# Reading a Minibinder Interface on a HIT Domain Protein

## The surface under the binder

The binder covers a patch where two helices flank an exposed strand and the loop leading into it. The target is a HIT domain-containing protein from the Patescibacteria group; the family takes its name from a histidine triad motif. The patch is mixed in character, with positive and negative charges set around a few greasy or aromatic side chains.

Target sequence: MAVPTTTGTAFFFKKFNYNHFYMATKKYFNMANARVPEQLKQMEDLQKMKICPFCRKYFEKNHREPILREGKNWLVTKNDYPYEGSRVHMIINYKKHIDSVEKISPQSMIELFSHIRWIKKKFNIRGGAFLMRFGDIKYTGASITHLHAHLISGYKQKKDSESIKQKIGYKK

Starting binder, a 64-residue minibinder: MRYRVNLYFSDPEISDDPGAFDLYDYKEFTDKKEAKKTYKKFKKYGEKMKKKGIPYRAYLRPLS

Co-folded model of the target and the binder:
């Protein structure tokens, strides 16, 4: 059950209408989930301009790391704002602007794992985590609504090592 | 204004997905003339590799 979050309401501000319409602004971000001040400022600026930085049109203008691999349905890049303590933090960005997993084509699902395998080999990852947040951003801990996956790897555990932390969702 | 010049190859010996294009090299410039020179060098090398059966993509893109 996907909520259509990618379609902005076509509102017309009618200055001369006795009933004013206040347009609901399409939300591309959850500001509470920004991890550093630079990220928050970027998210605020882009929200004001109504720009999704993960849409193909805007991706290379707004993402500082180069695209490392371009597939048919996904882009592979480093995260501009990696989780603290990670050795590797990759984004695998879906080319269509969707927020739900049921809209991923079956061919795209197969392709996704080719990119995971490629990253593992290229960055000599001995172990890691793969994570895709999806659906309503108020549930997910994601900063941005546009569907993407994370591939994250840290360092070999030693006595008193601290783990990499991330939001999976919210408690009641 | 900054510019990025990128060169990608689709090398089946390296890639699990032969339709994917992998970044081989990139450079950034503030001078558009220098970016264009690098773009021409990347295209020339890409065409050389294409003759060997390795598809390439080369781009010159403004960053802001």
């Amino acid at each position: 059950m996907a909520v259509p979050t990618t379609t902005g309401t076509a509102f017309f501000f009618k200055k001369f209408n006795y009933n004013h319409f206040y347009m609901a602004t399409k939300k591309y971000f959850n500001m509470a989930n920004a991890r550093v001040p630079e990220q928050l400022k970027q998210m605020e600026d882009l929200q004001k301009m109504k720009i999704c930085p993960f849409c193909r049109k805007y991706f290379e203008k707004n993402h500082r790391e180069p695209i490392l691999r371009e597939g048919k349905n996904w882009l592979v890049t480093k995260n501009d704002y990696p989780y603290e303590g990670s050795r590797v933090h990759m984004i695998i960005n879906y080319k269509k602007h969707i927020d739900s997993v049921e809209k991923i084509s079956p061919q795209s699902m197969i392709e996704l794992f080719s990119h995971i395998r490629w990253i593992k080999k290229k960055f000599n990852i001995r172990g890691g985590a793969f994570l895709m947040r999806f659906g309503d951003i108020k549930y997910t801990g994601a900063s941005i609504t546009h569907l993407h996956a994370h591939l994250i790897s840290g360092y070999k555990q030693k006595k008193d090592s601290e783990s990499i932390k991330q939001k999976i969702g919210y408690k009641k | 204004m900054r510019y990025r010049v990128n060169l990608y190859f689709s090398d089946p010996e390296i890639s699990d997905d032969p339709g994917a294009f992998d970044l081989y090299d990139y450079k950034e410039f503030t001078d558009k003339k220098e970016a264009k020179k690098t773009y021409k060098k990347f295209k020339k090398y890409g065409e050389k590799m294409k003759k060997k059966g390795i598809p390439y993509r080369a781009y010159l893109r403004p960053l802001s």

On the target, one helix supplies R56, E60 and K61. The loop H63 to I67 leads into the strand L68, R69 and E70, and a second helix offers E111, S114, R117, W118 and K122. The starting binder laid its strand 2 along the target strand: the backbones of F21 and L23 paired with those of E70 and L68, while D22 reached R69 and W118. On strand 1, the side chains of R4 and Y8 held the backbone of R64 and I67. R61, on strand 3, met E60.

Nothing here was measured in a laboratory: the structures were modelled, and each effect was called from how a structure prediction model scored the interface.

## Strand 2 and the loop before it

The first candidate combined D17N + Y26F. Introduced into the binder, the pair gave a predicted affinity that was conserved, so the best design so far stayed as it was. D17 had sat in the loop near the target's E111, a like charge; N17 instead formed a hydrogen bond with S114 and rested against it. F26 kept the contact that Y26 had made with P66. Losing a repulsion may have been offset by something the contacts do not show.

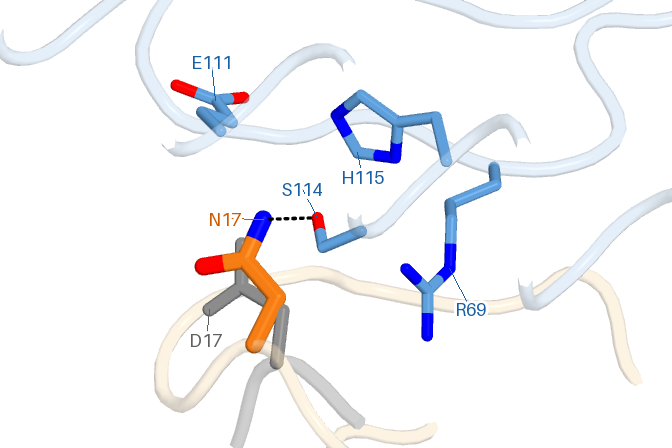
Close-up of D17N, with the old side chain in gray, the new one in orange and the target's R69, E111, S114 and H115 in blue. Throughout, dashed lines are the polar contacts of just the one model drawn; the text follows the consensus of the predictions, so the two can differ.

The next candidate, D16N + F21I + L23M, was built from the best design so far. Toward the target, it was predicted to be much the weaker binder, and it was set aside. D16 had touched the R69 and W118 region only lightly, whereas F21 and L23 supplied the backbone pairing with E70 and L68, and L23 also lay against P66 and L68. The model could not place this candidate reliably, so its new contacts cannot be read, and the three swaps cannot be told apart.

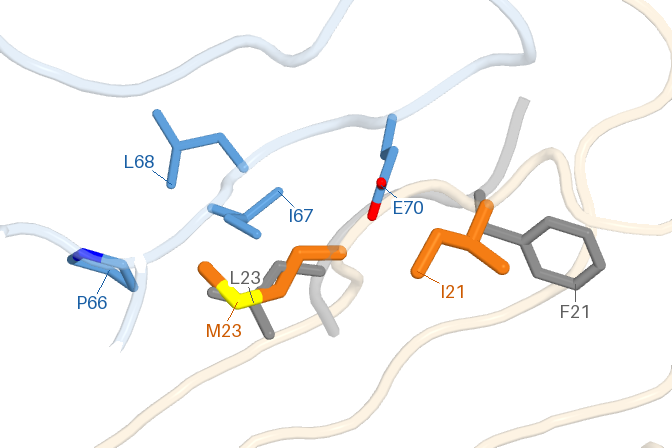
Close-up of F21I and L23M beside the target's P66, I67, L68 and E70.

## The outer strands

The R4N + R61H candidate was predicted to be a weaker binder than the best design so far, and neither swap was kept. On strand 1, R4 had bonded to the backbone of the target's R64 and covered P66; N4 made no lasting contact. On strand 3, R61 had formed a salt bridge with E60 despite lying near the like-charged R56. H61 still touched E60 but lost the salt bridge. Asparagine is much shorter than arginine, which probably left R64 out of reach.

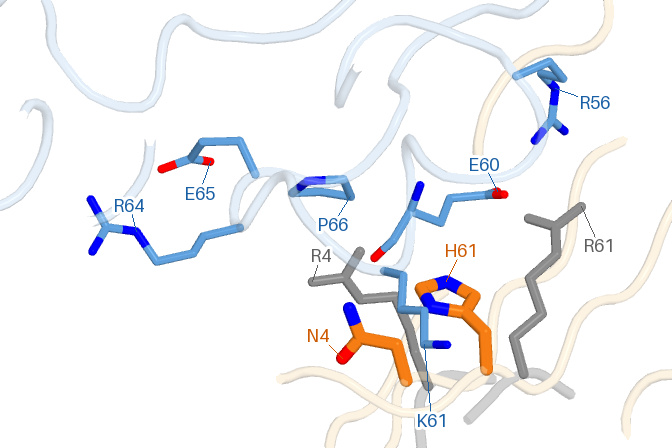
Close-up of R4N and R61H with the target's R56, E60, K61, R64, E65 and P66.

## The loop, L23 and R4

Introduced into the binder, S10K + S15D + L23F gave a predicted affinity that was severely compromised, and the best design so far was unchanged. S10 had made no lasting contact, S15 had held R69 through a hydrogen bond, and L23 had filled the space beside P66 and L68. An aspartate near R69 looks reasonable on charge alone, but the modelled pose was too uncertain to show whether D15 ever met it. The larger, aromatic F23 may have fitted poorly beside P66 and L68.

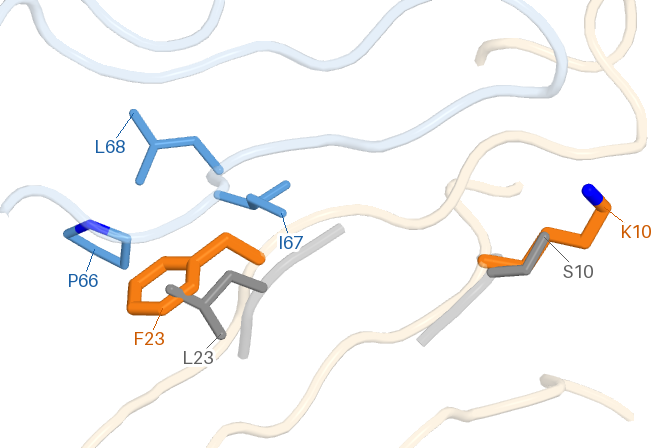
Close-up of S10K and L23F near the target's P66, I67 and L68.

The D16E + A20N + R57T candidate was built from the best design so far. Toward the target, it was predicted to be far weaker, and it was dropped. A20 had rested against R69, while D16 and R57 had made only slight contacts, R57 with E70. No dependable placement came out of the model, so the loss has no contact-level explanation. One possibility is that N20, bulkier and more polar than alanine, sat less easily against R69.

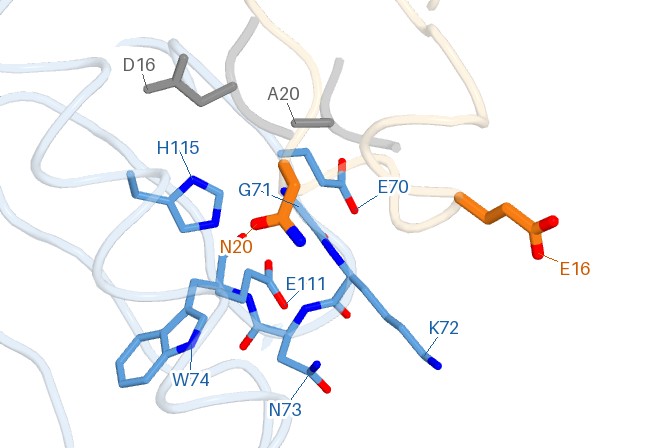
Close-up of D16E and A20N, laid onto the earlier design's pose, near the target's E70, G71, K72, N73, W74, E111 and H115.

The candidate carrying R4H + Y8M + S15G was predicted to be a weaker binder than the best design so far, which was retained. H4 only grazed R64 and P66. M8 gave up Y8's hydrogen bond to the backbone of I67 and lay on R69 instead, and G15 lost the bond to R69. Elsewhere, the binder's I14 gained a contact with W118 and Y59 bonded to E70, but R57 came near the like-charged K95 and R61 lost its salt bridge with E60. The likely cost was polar anchoring, since neither methionine nor glycine has a side chain that can replace the lost hydrogen bonds.

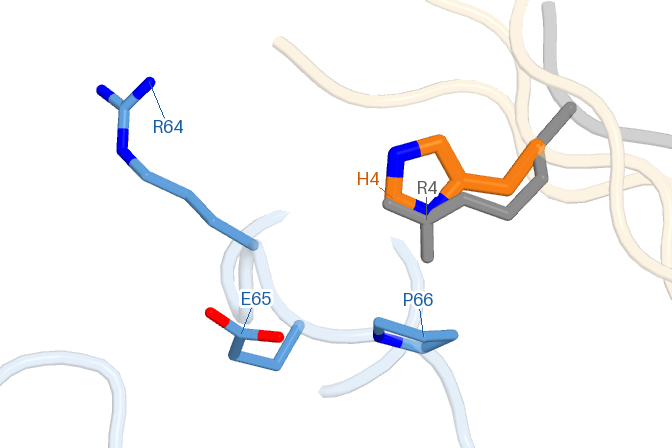
Close-up of R4H beside the target's R64, E65 and P66.

Introduced into the binder, R4K + L23R gave a predicted affinity that was badly compromised, and neither swap was carried forward. K4 preserved the positive charge of R4, while R23 put a charge where L23 had covered P66 and L68. The pose was not trustworthy enough to list new contacts. A charged side chain probably suits that greasy spot poorly, though K4 may have contributed to the loss.

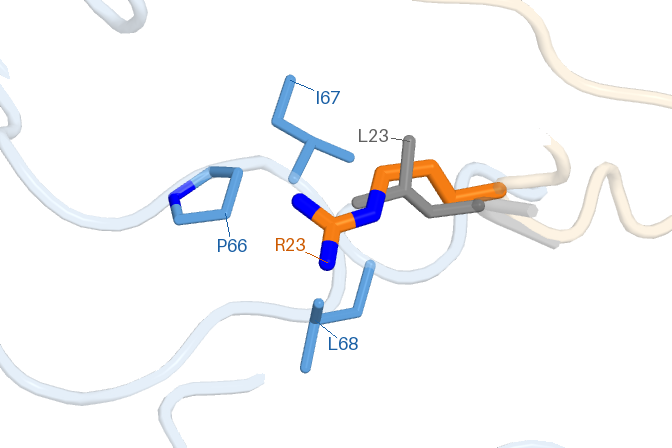
Close-up of L23R near the target's P66, I67 and L68.

The R4I + L23F candidate was also built from the best design so far. Toward the target, it was predicted to be by far the weaker binder, and the design did not change. I4 cannot make the side-chain hydrogen bond that R4 had made to the backbone of R64, which may be part of the reason. F23 again replaced the leucine beside P66 and L68. With the binder's placement unresolved, the two effects could not be separated.

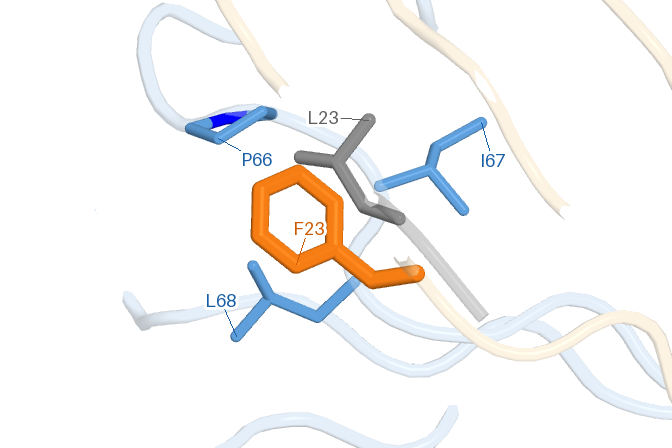
Close-up of L23F with the target's P66, I67 and L68.

## Position 22 and the W118 side

The D22A + L23F candidate was predicted to be a much weaker binder than the best design so far, and it was rejected. D22 had formed a salt bridge with R69 and a hydrogen bond with W118, and had also lain against W118. Alanine can offer neither polar contact, a plausible part of the loss. F23 was present too, and the uncertain pose left the shares of blame open.

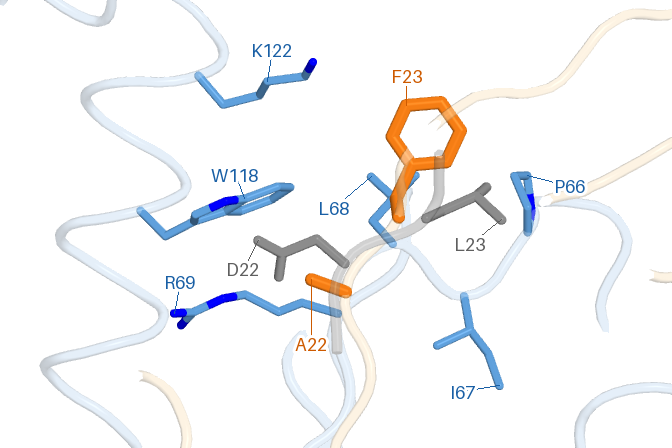
Close-up of D22A and L23F with the target's P66, I67, L68, R69, W118 and K122.

Introduced into the binder, S15N + D22E gave a predicted affinity that was greatly improved, and both swaps were carried forward into a new best design so far. N15 kept the hydrogen bond to R69. E22 kept the hydrogen bond and packing with W118 but exchanged the salt bridge with R69 for one with K122. Nearby, D16 gained a hydrogen bond to S114. Glutamate's extra length may have helped it meet K122, but no candidate tested the two swaps separately.

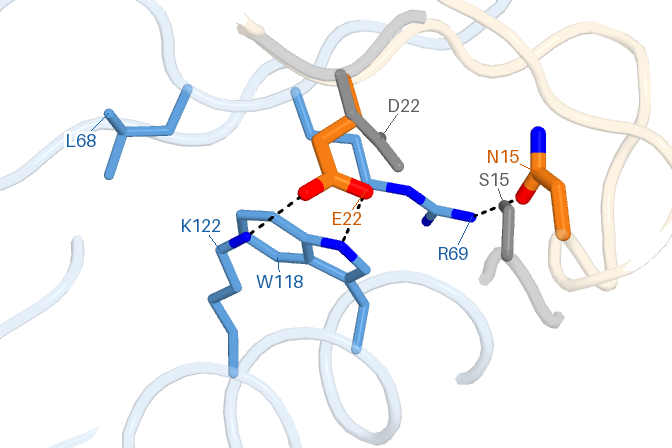
Close-up of S15N and D22E with the target's L68, R69, W118 and K122.

## Strand 1, strand 2 and the W118 helix

The Y8S + Y26F + P62H candidate was built from this new best design so far. Toward the target, it was predicted to be the weaker binder, and none of its swaps were kept. Y8 had bonded to the backbone of I67 and covered its side; S8 made no lasting contact. F26 still lay on P66, and H62 touched K61 as lightly as P62 had. N6 gained a hydrogen bond to E60, while D16 lost its packing on S114. Serine is probably too small to replace tyrosine here.

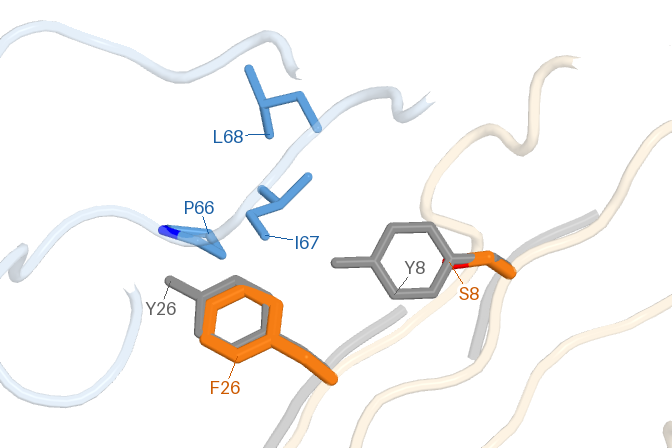
Close-up of Y8S and Y26F beside the target's P66, I67 and L68.

The D16P + F21Y + E22A candidate was predicted to be a far weaker binder than the best design so far, so that design stood. D16 had formed a salt bridge with R69 and a hydrogen bond with S114; P16 made no lasting contact. A22 touched R69 and W118 but lost E22's hydrogen bond to W118 and salt bridge with K122. Y21 kept the backbone pairing with E70. The loss of charged side chains at 16 and 22 probably mattered, in shares that cannot be assigned.

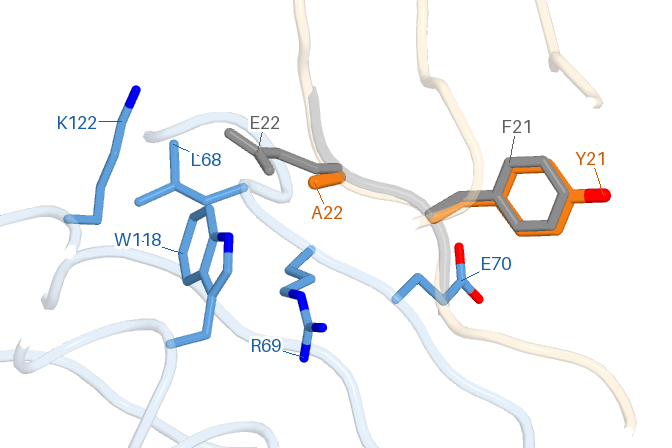
Close-up of F21Y and E22A with the target's L68, R69, E70, W118 and K122.

Introduced into the binder, E22W + R61I gave a predicted affinity that was compromised, and the best design so far was kept. W22 lay against R69 and W118, yet it gave up the hydrogen bond to W118 and the salt bridge with K122. I61 still touched E60 without the salt bridge R61 had made. Added aromatic and greasy surface apparently did not make up for the lost charge pairs.

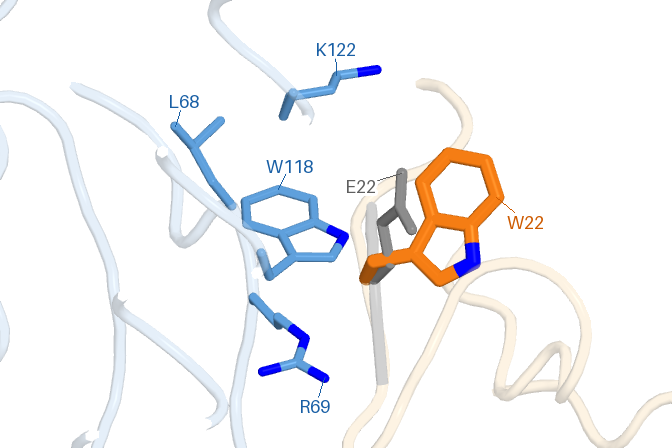
Close-up of E22W with the target's L68, R69, W118 and K122.

## A20 and the outlying positions

The R4F + A20K candidate was built from the best design so far. Toward the target, it was predicted to be much the weaker binder, and both swaps were discarded. F4 cannot supply R4's side-chain hydrogen bond to the backbone of R64, and K20 put a large, positive side chain where A20 had rested against the equally positive R69. Either could have hurt, but the model settled on no dependable pose to decide between them.

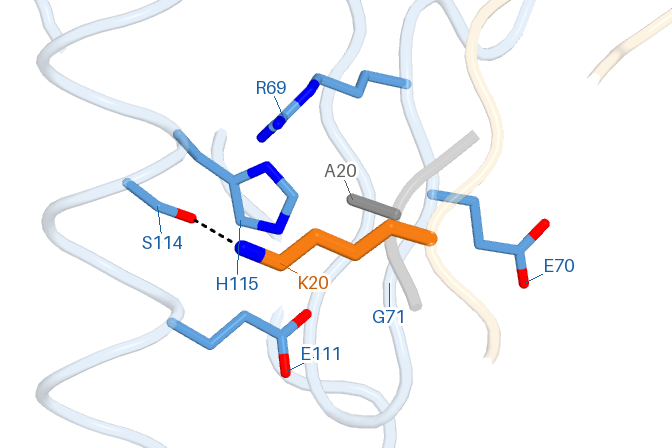
Close-up of A20K with the target's R69, E70, G71, E111, S114 and H115.

The candidate with N6L + G19D + S64N was predicted to be a stronger binder than the best design so far, and all three swaps were carried forward. The contacts explain little. L6 lightly touched P66 where N6 had lightly touched E60; D19 kept the same slight contacts with E70, G71 and K72 that G19 had made; and N64 came just within reach of K61. The gain may lie in the binder itself, but that remains a guess, and the credit cannot be divided.

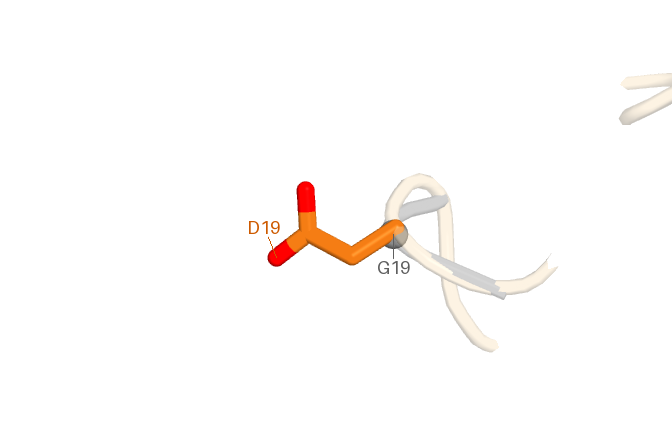
Close-up of G19D, with no target residue close enough to be drawn.

## Strands 1 and 2

Introduced into the binder, F21L + E22L gave a predicted affinity that was severely compromised, and the best design so far was unchanged. L21 kept the backbone pairing with E70. L22 lay on R69 and W118 but lost both the hydrogen bond to W118 and the salt bridge with K122. D11 and E13 formed new salt bridges with R69, and I14 packed there, while N15 and D16 let go of R69 and D16 also lost S114. An uncharged leucine could not pair with K122, a likely part of the cost.

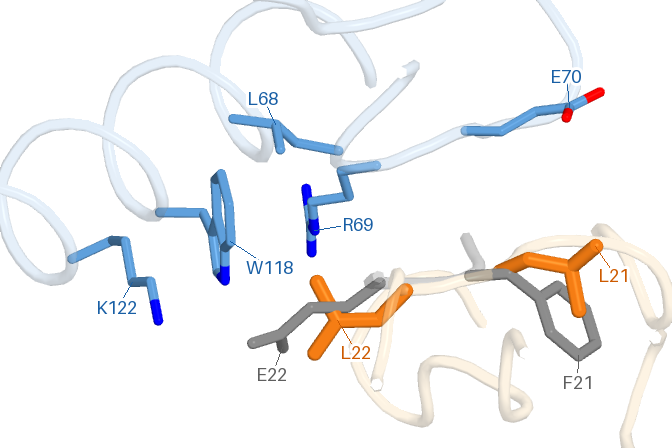
Close-up of F21L and E22L with the target's L68, R69, E70, W118 and K122.

The L6F + Y8W + R61Y candidate was built from the best design so far. Toward the target, it was predicted to be far weaker, and it was not adopted. L6 had made only a light contact with P66, but Y8 had held I67 and R61 had paired with E60. Y61 has no positive charge for E60, which may have contributed. The pose was too unsure to show what any of the new aromatic side chains did.

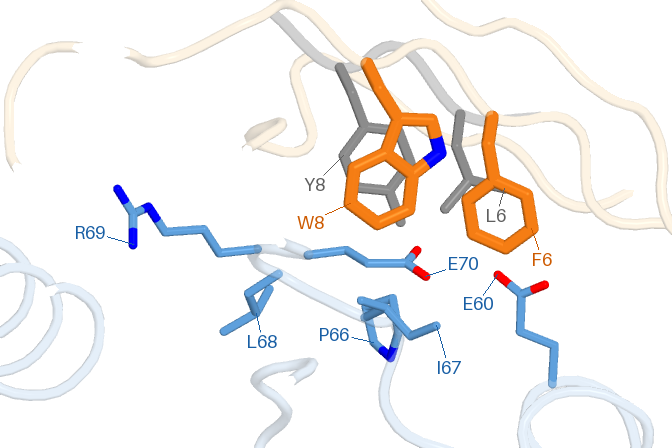
Close-up of L6F and Y8W near the target's E60, P66, I67, L68, R69 and E70.

The F21Y + E22P candidate was predicted to be a weaker binder than the best design so far, and neither swap was kept. Y21 still paired through its backbone with E70. P22 touched R69 and W118 but lost the hydrogen bond to W118 and the salt bridge with K122. New contacts with E70 appeared from Y8, R57 and Y59, including a salt bridge from R57, yet they did not offset the predicted loss. Proline's lack of charge is one likely reason.

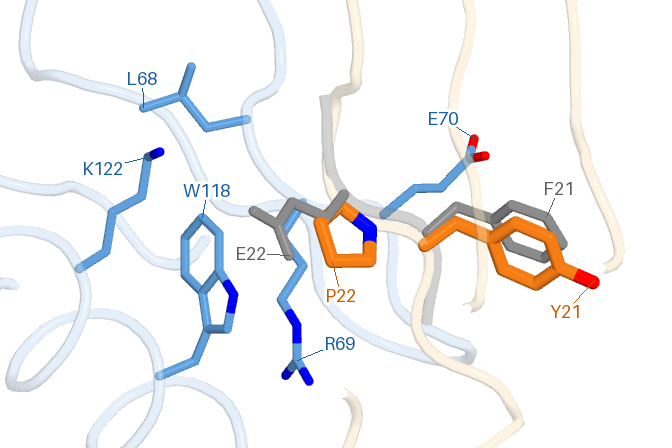
Close-up of F21Y and E22P with the target's L68, R69, E70, W118 and K122.

## The finished interface

The overall best was the design carrying S15N + D22E + N6L + G19D + S64N, predicted to bind far more strongly than the starting binder.

Final binder: MRYRVLLYFSDPEINDDPDAFELYDYKEFTDKKEAKKTYKKFKKYGEKMKKKGIPYRAYLRPLN

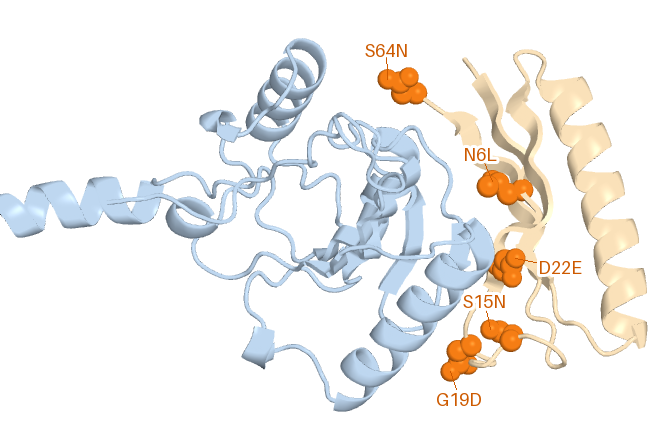
The whole final complex, with the target in pale blue, the binder in pale orange and the side chains that differ from the start as orange spheres.

## What this target wants from a binder

The predictions favor a charged, polar rim around a snug, greasy center. At the center, L23 covered P66 and L68 while pairing with the strand; methionine, phenylalanine and arginine there all came with large predicted losses, though always alongside other swaps. F21 paired through its backbone, which survived in the readable poses with tyrosine or leucine, so the need for phenylalanine itself is less certain.

Position 22 favored an acid long enough to meet K122 while still bonding to W118. Glutamate arrived with a large predicted gain shared with S15N, and alanine, tryptophan, leucine and proline each came with a loss. At position 15, a neutral polar side chain able to bond with R69 looked suitable; glycine lost that bond, and aspartate appeared only in a pose that could not be read. Aspartate was the best choice seen at 16, where asparagine, glutamate and proline all sat in weaker candidates.

On the outer strands, R4 favored arginine, which held the backbone of R64 and covered P66; even lysine appeared only in a much weaker candidate. Tyrosine suited position 8, facing I67, and arginine suited 61, facing E60. A20 favored a small side chain against R69. Position 26 was more forgiving, since phenylalanine kept the contact with P66.

The patterns to avoid are uncharged side chains at 22, replacements for L23, and bulky polar ones at 20. Because every candidate combined swaps, these remain leanings of the model, best tested one position at a time.